Side-chain swaps in a minibinder against a bacterial DUF6998 protein

The target is a bacterial DUF6998 domain-containing protein, and the sequence here may represent just one domain of it. The site is mostly helical, with a strand and loops also contributing.

Target sequence: MNIEQMPFIIQELYSIVSVLEASFKGRKFTPHGHLAGSIGEVLASYYYDLELLPCSTKTHAAKTKDNKFVKIKVTQGKSIGISSKPDYLIVIKILPDGSIEEIYNGSGYLAWHNTGKTQRNGQRSISINKLNKLMEDMPINLRIPRVK

Starting minibinder, 93 residues: MYFEELMEIMENFERILPEKREPFRELKKVLRDEGLDFDSLKDESARKEVPREVKRKNPNIDISEERLLFMIDSVYRMLQLRRIADEWKRRNQ

The two are predicted to dock like this:
């Protein structure tokens, strides 16, 4: 399956979710957790022209053609957790129509050093508000270009 | 039937995927020029002919017939799903 087909596939998935929610009013079928994370990695691969790494790869989900290693996180709330220091970090929100909103795109080191204490699950938390603030001064050369 | 909904789905794709605007514009134009709607596109042969006509009218368009077919098939399936969702919504009101 070609990566060019993925935005269409994801749109069809969100259309199926719409059918389920219309059929069973009050029940949520919106992708969450592991499924939302995988969808986010695939969409980021499309929009940022990234090569997905093997699922077993630690820290990073993908890389650019010039070998910048990227961690991709999907936010559905007020914060994200990261468990290791990525080279580059992209944080996105998947909108109800299956499209994405970029929250953070830049230095993983900067995000990591602005996280809180390591929690019991091994994650370090950083708020969406803090990520937005860090993006205000993010140099263009530390951002992964969105090519789509 | 449902021609305007068909157009709406393609216009949404144009918004989400700006790099696909020209292919979608040409698909919409063929549908309008040939008078094809949702009912027409139930026929697999009709769906296959639309990409062929796009390529015929636009020989230099930077997209394959196979990709255009995938696009029109996706639009068709999404409209089918919309019809199902609208039926369930109507029954459950």
């Amino acid at each position: 399956m070609n990566i060019e087909q993925m935005p269409f596939i994801i749109q069809e998935l969100y259309s199926i979710v719409s059918v389920l929610e219309a059929s069973f009013k009050g029940r949520k079928f919106t992708p969450h957790g592991h499924l939302a994370g995988s969808i986010g990695e695939v969409l980021a691969s499309y929009y940022y022209d990234l090569e997905l790494l093997p699922c077993s790869t630690k820290t990073h989900a993908a890389k650019t053609k010039d070998n910048k290693f990227v961690k991709i996180k999907v936010t559905q709330g007020k914060s994200i957790g990261i468990s290791s220091k990525p080279d580059y970090l992209i944080v996105i929100k998947i909108l109800p129509d299956g499209s994405i909103e970029e929250i953070y795109n830049g230095s993983g080191y900067l995000a990591w050093h602005n996280t809180g204490k390591t929690q019991r699950n091994g994650q370090r938390s950083i708020s969406i508000n803090k990520l937005n603030k860090l993006m205000e001064d993010m140099p263009i050369n530390l951002r992964i270009p969105r090519v789509k | 039937m449902y021609f305007e909904e068909l157009m709406e789905i393609m216009e949404n794709f144009e918004r989400i995927l700006p790099e696909k605007r020209e292919p979608f514009r040409e698909l919409k134009k063929v549908l309008r020029d040939e008078g094809l709607d949702f009912d027409s596109l139930k026929d697999e042969s009709a769906r296959k002919e639309v990409p062929r006509e796009v390529k015929r009218k636009n020989p230099n368009i930077d997209i394959s017939e196979e990709r255009l077919l995938f696009m029109i098939d996706s639009v068709y399936r999404m409209l089918q799903l919309r019809r199902i969702a609208d039926e369930w919504k109507r029954r459950n009101q």

On the target, the site runs along a helical stretch from E4 to S23 and takes in Y46, Y47, D97, S99, V147 and K148. The binder meets it mainly with helix 5, helix 1 and the loop after helix 1. All structures and binding effects described here come from computation, and only experiments could confirm them.

Each step is compared with the reference, the best design so far, which is initially the starting minibinder. Swaps are always in the binder, and target residues are labelled as such.

1. D62E, in a binder loop, is predicted to be harmless, with no gain that would change the reference. Neither aspartate nor the longer glutamate keeps a contact with the target, and the charge is the same.

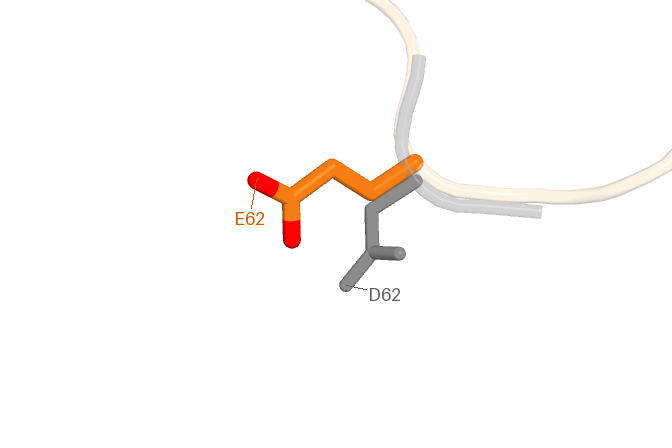
D62E, with no target residue near enough to draw; close-ups show the old side chain in gray, the new one in orange and target residues in blue. Dashes in these pictures mark polar contacts in a single prediction; some don't hold up in repeat predictions, and the text doesn't count them.

2. R15I in helix 1, E19F in the following loop and F24M in helix 2 together underperform in silico and are dropped. In the reference, R15 forms a salt bridge with target D97, E19 hydrogen-bonds to target Y46 and lies against target K148, and F24 touches target F8. Isoleucine and phenylalanine cannot supply those polar bonds, which may be the trouble, but the variant cannot be placed reliably and no swap is isolated.

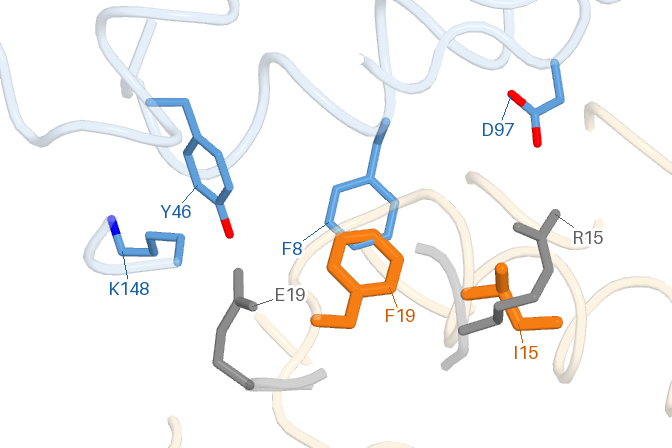
E19F and R15I near target F8, Y46, D97 and K148, with the variant laid onto the reference pose.

3. With F13N in helix 1, the modelled interface deteriorates, so the reference stands. The phenylalanine rests against target F8 and Q11, and with a small polar amide there the binder has no well-defined placement. In this background, the ring's nonpolar contact seems to matter.

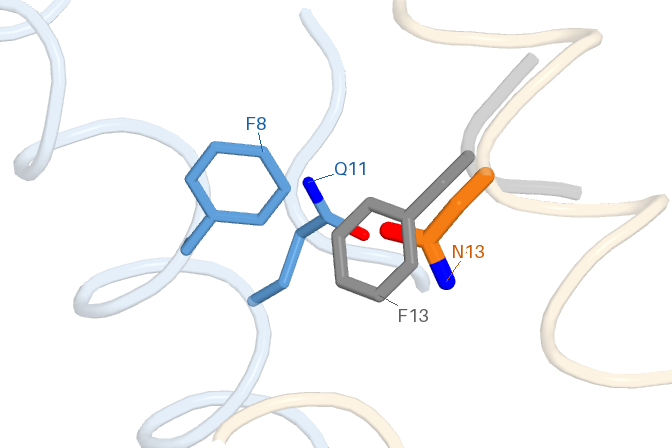
F13N beside target F8 and Q11.

4. The helix 5 swaps F70Q, R77Y and A85F are jointly predicted to be damaging and are not kept. F70 sits against target Q5, F8 and I9, R77 pairs with target E12, and A85 touches target V19. The variant's docking is uncertain, leaving the lost ring, the lost salt bridge and the added bulk all as possible causes.

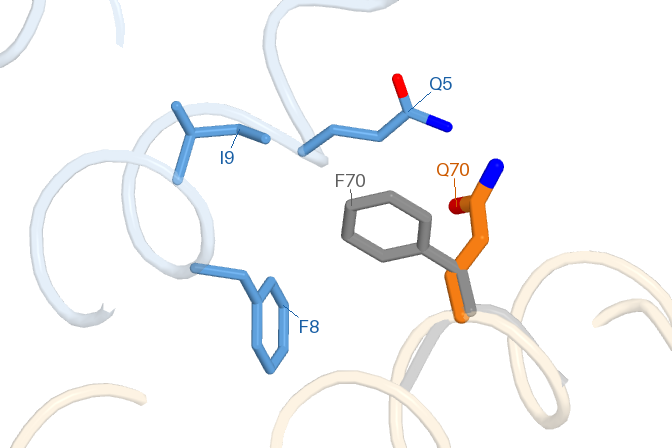
F70Q with target Q5, F8 and I9, the variant superimposed on the reference pose.

5. R67H, in helix 5, is predicted to be tolerated, and the reference is unchanged. Arginine lies against target E4 without forming a salt bridge, while histidine touches target E4 and Q5. A full positive charge appears dispensable here despite the nearby acid.

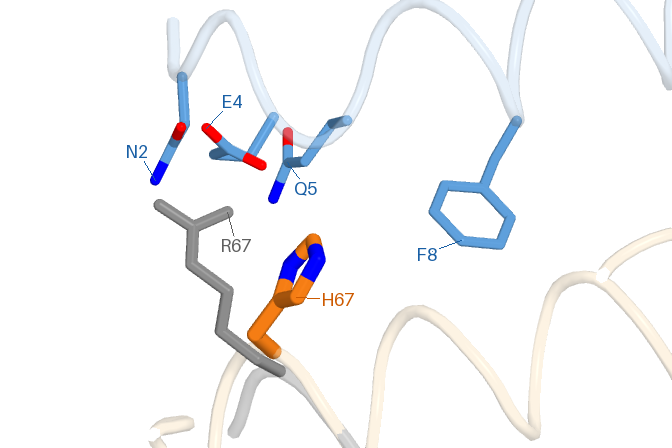
R67H among target N2, E4, Q5 and F8.

6. Combining N12L and I16V in helix 1 with E19V in the loop is predicted to be harmful, and the set is discarded. In the reference, N12 only grazes target Q11, I16 contacts target S99, and E19 engages target Y46 and K148. The valines shorten both side chains they replace, so lost reach is plausible, but there is no dependable model of this complex to check it against.

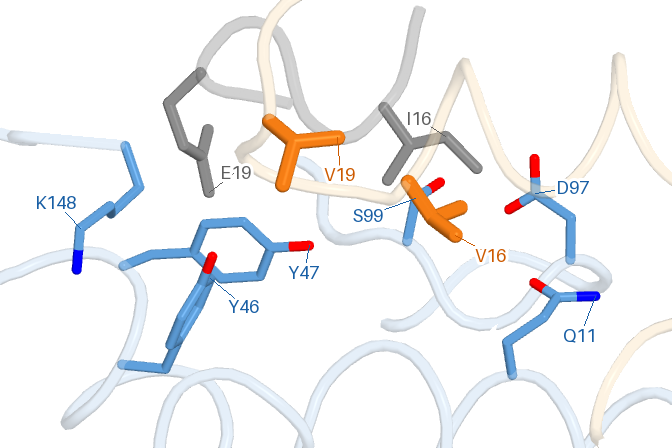
I16V and E19V with target Q11, Y46, Y47, D97, S99 and K148.

7. F70E, alone in helix 5, underperforms in silico and is left behind. A carboxylate replaces the ring that covers target Q5, F8 and I9, and the binder no longer settles convincingly on the site. Together with the glutamine in step 4, this suggests that the largely nonpolar patch prefers a hydrophobic partner.

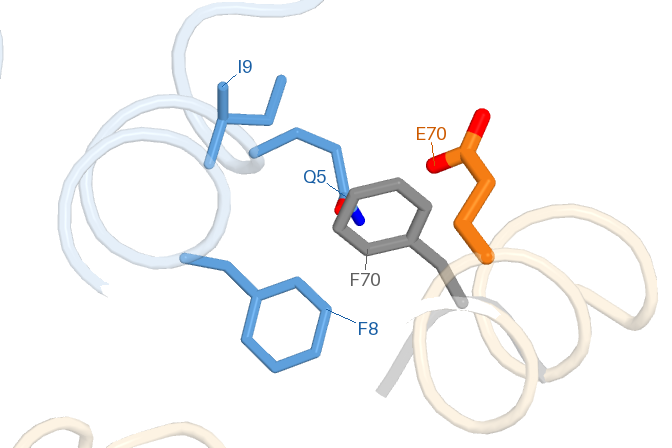
F70E facing target Q5, F8 and I9.

8. With L17M in the loop and R77Q and L81F in helix 5, the modelled interface deteriorates, and none is retained. L17 fits against target P7, F8 and Y46, R77 bridges to target E12, and L81 lies on target S15, I16 and V19. The variant's position is unresolved. Like step 4, it gives up the charge at 77, though reshaping either leucine could also be responsible.

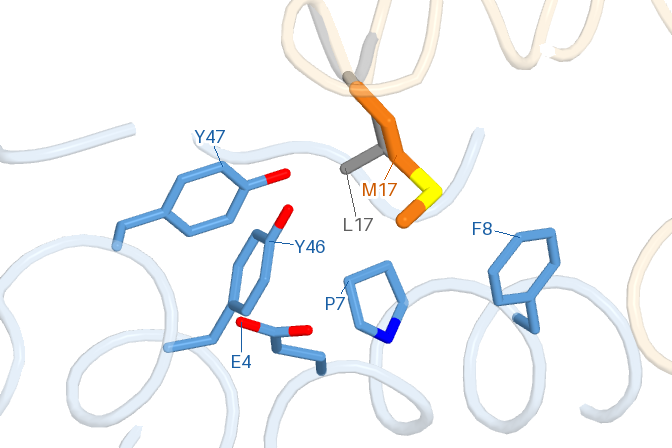
L17M surrounded by target E4, P7, F8, Y46 and Y47.

9. L17I and E19Q in the loop, with R67M in helix 5, outperform the reference in silico by a wide margin, and this design replaces it. M67 keeps the arginine's contact with target E4 and adds target Q5 and F8, a flexible nonpolar chain being a natural partner for an aromatic ring. I17 holds target P7 and F8 but leaves target Y46, while Q19 stays on target K148 without the hydrogen bond to target Y46. Elsewhere, the backbone of binder I16 gains a hydrogen bond to target Y47, and M78 reaches target S15. The binder may be seating more snugly overall, but no single swap can take the credit.

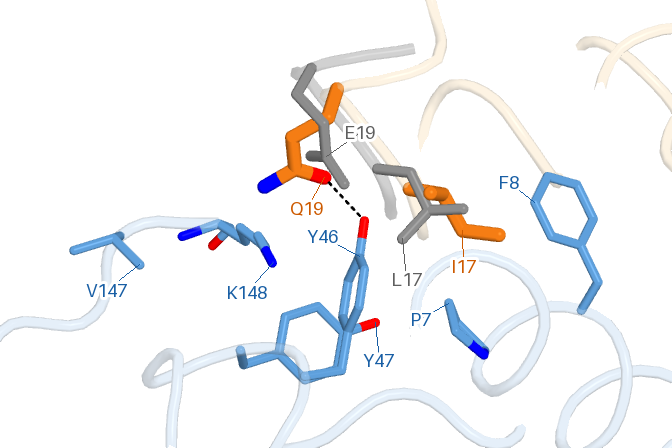
L17I and E19Q with target P7, F8, Y46, Y47, V147 and K148.

10. The loop swap I17P is predicted to be severely damaging, so isoleucine stays. I17 leans on target P7 and F8, whereas the proline variant has no trustworthy placement. Proline restricts the backbone and removes its amide hydrogen, which could distort the loop right beside the hydrogen bond from binder I16.

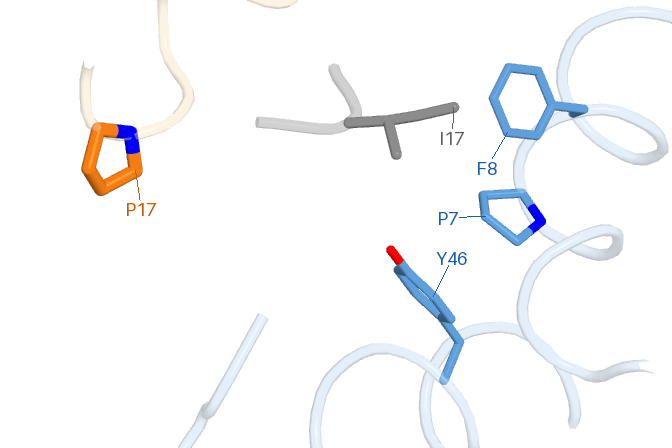
I17P near target P7, F8 and Y46, with the variant overlaid on the reference pose.

11. W88I, late in helix 5, is predicted to be advantageous and enters the reference. Tryptophan contacts target S23 and F24; isoleucine contacts target A22 and S23. Farther off, Q19 picks up target Y46 and V147, while A85 slips back from target V19. The smaller side chain may allow an adjustment that suits the distant loop.

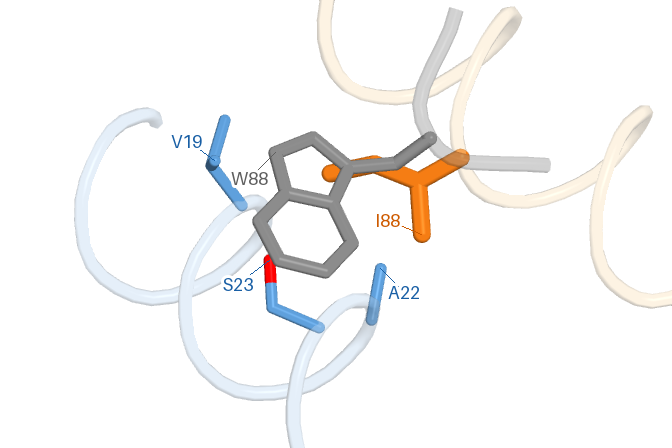
W88I beside target V19, A22 and S23, with the old binder laid onto the new pose.

12. E34R, in helix 2, leaves the modelled interface about as good as before and is not adopted. Neither side chain has a lasting contact with the target, which probably explains why the charge reversal matters so little. Q19 loses touch with target Y46 and V147 at no evident cost, so those contacts alone are unlikely to explain step 11.

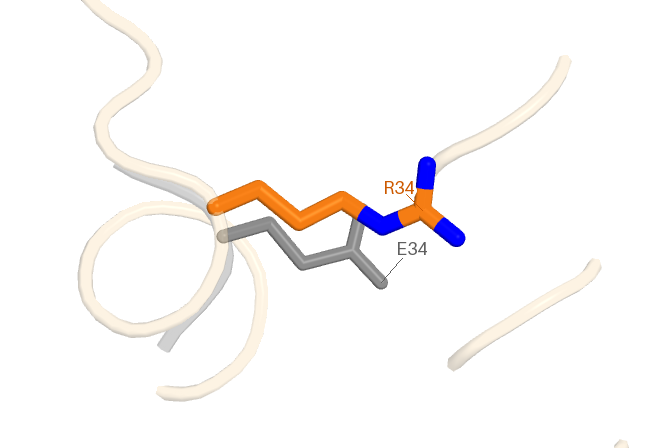
E34R, with no target residue within drawing range.

13. With F13N in helix 1, F24L in helix 2 and A85Y in helix 5, the modelled interface improves, and all three carry forward. N13 trades the ring's contacts with target F8 and Q11 for a hydrogen bond to that glutamine, and L24 only brushes target F8, where phenylalanine made fuller contact. Y85 spreads over target S18, V19 and A22, where alanine hardly reached the valine. Binder I16 also leaves target Q11 and gains target D97, and K20 settles against target E4. Since F13N alone underperforms in step 3, its effect seems to depend on context: M67 or Y85 may compensate for the missing ring, and N13 need not be helpful in itself.

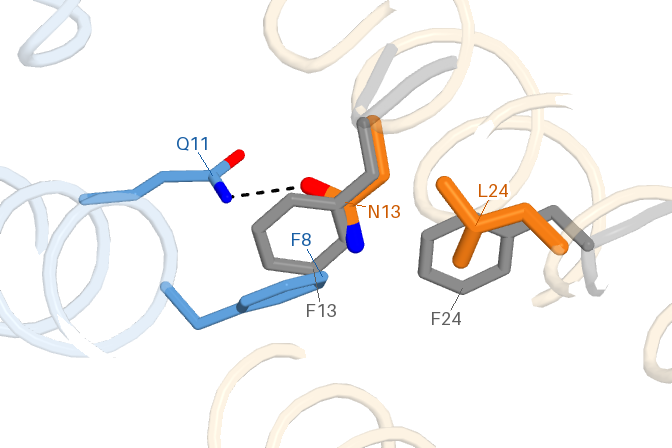
F13N and F24L beside target F8 and Q11.

14. I9E in helix 1, K20H in the loop and M78Q in helix 5 are together predicted to be very harmful, and the reference holds. Binder position 9 stays out of steady contact. H20 still touches target E4 and F8 and hydrogen-bonds to target E4 and Y46, but lacks the lysine's salt bridge. Q78 hydrogen-bonds to target Q11 while giving up the methionine's contacts with target E12 and S15. In addition, binder I16 regains target Q11 and Q19 loses target V147. The new hydrogen bonds apparently do not repay the lost charge pair and packing, though E9 might also unsettle the binder's own fold.

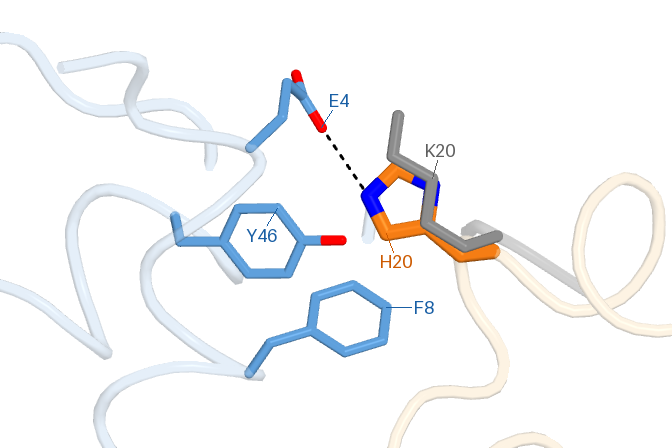
K20H with target E4, F8 and Y46.

15. I17P, now in the loop of the current reference, underperforms heavily in silico and is discarded. Here I17 contacts target P7, F8 and Y46, while proline merely skims the tyrosine. Helix 1 also loses the N13 hydrogen bond to target Q11, the R15 salt bridge to target D97 and the I16 backbone bond to target Y47. Such spread from one swap suggests that position 17 helps hold the neighbouring segment in place.

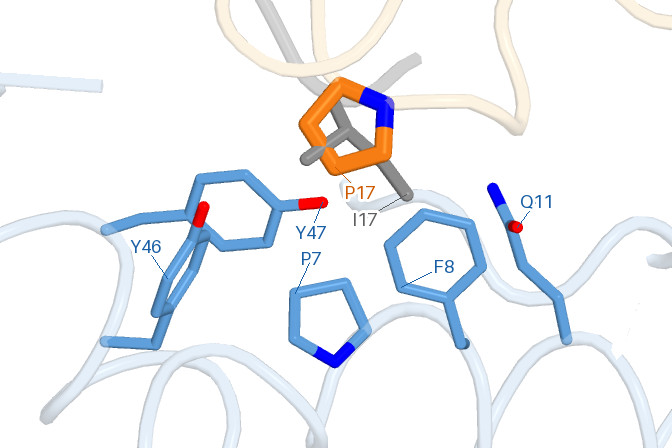
I17P among target P7, F8, Q11, Y46 and Y47.

16. With the loop swaps I17P and I63N and the helix 5 swap Y85A, the modelled interface deteriorates sharply, leaving the reference in place. P17 has no persistent target contact, and the same helix 1 bonds vanish as in step 15. A85 keeps target V19 but not target S18 or A22, although K89 now touches the latter. Position 63 has no stable contact either way. Proline alone produces a large loss, so the effects of the other swaps cannot be separated out.

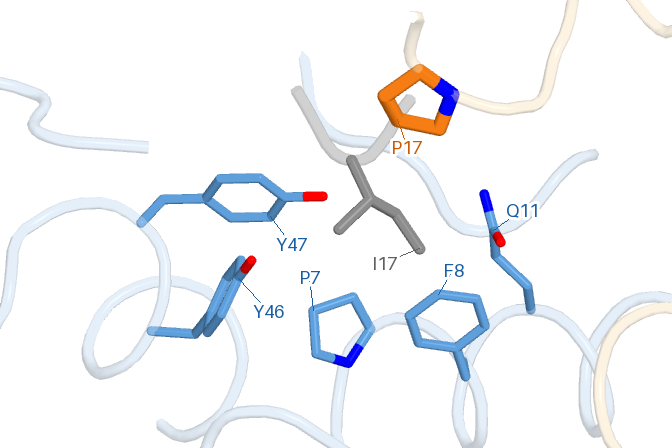
I17P in the combined variant, with target P7, F8, Q11, Y46 and Y47.

The best design overall comes from step 13 and carries F13N, L17I, E19Q, F24L, R67M, A85Y and W88I. It far outperforms the start in silico, and its interface is predicted with confidence.

Final sequence: MYFEELMEIMENNERIIPQKREPLRELKKVLRDEGLDFDSLKDESARKEVPREVKRKNPNIDISEEMLLFMIDSVYRMLQLRRIYDEIKRRNQ

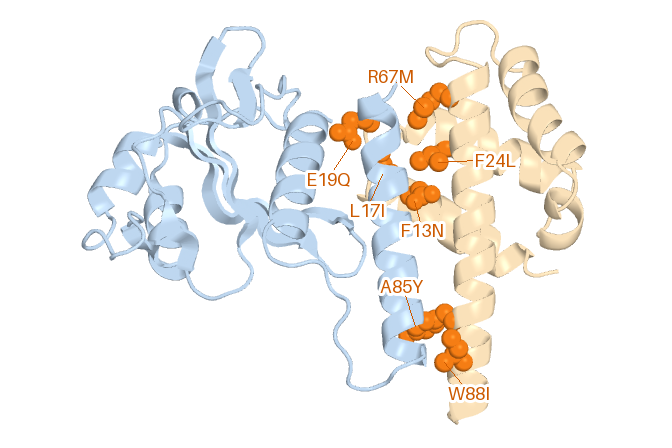
The whole final complex, with the target pale blue, the binder pale orange and side chains that differ from the start as orange spheres.

For this target, the predictions favor a hydrophobic cluster around target F8, built from binder I17, M67, F70 and M71. Single swaps give the clearest support for an aliphatic residue at 17 and a hydrophobic one such as phenylalanine at 70. Along helix 5, M78, L81, I84, Y85 and I88 continue the packing from target Q11 to S23, with isoleucine preferred over tryptophan at 88. The broad tyrosine at 85 is supported only in combination with other swaps.

Around that core, the favored design pairs binder R15, K20 and R77 with target D97, E4 and E12, respectively. It adds hydrogen bonds from N13 to target Q11, from S74 to target E12 and from the binder I16 backbone to target Y47, while Q19 rests against target Y46, Y47, V147 and K148. The predictions argue most strongly against proline at 17, and also against an acid at 70 or removing the ring at 13 without support elsewhere. Every combination that replaces a salt-bridging arginine or lysine underperforms too, so those charges look worth keeping, although none is tested alone.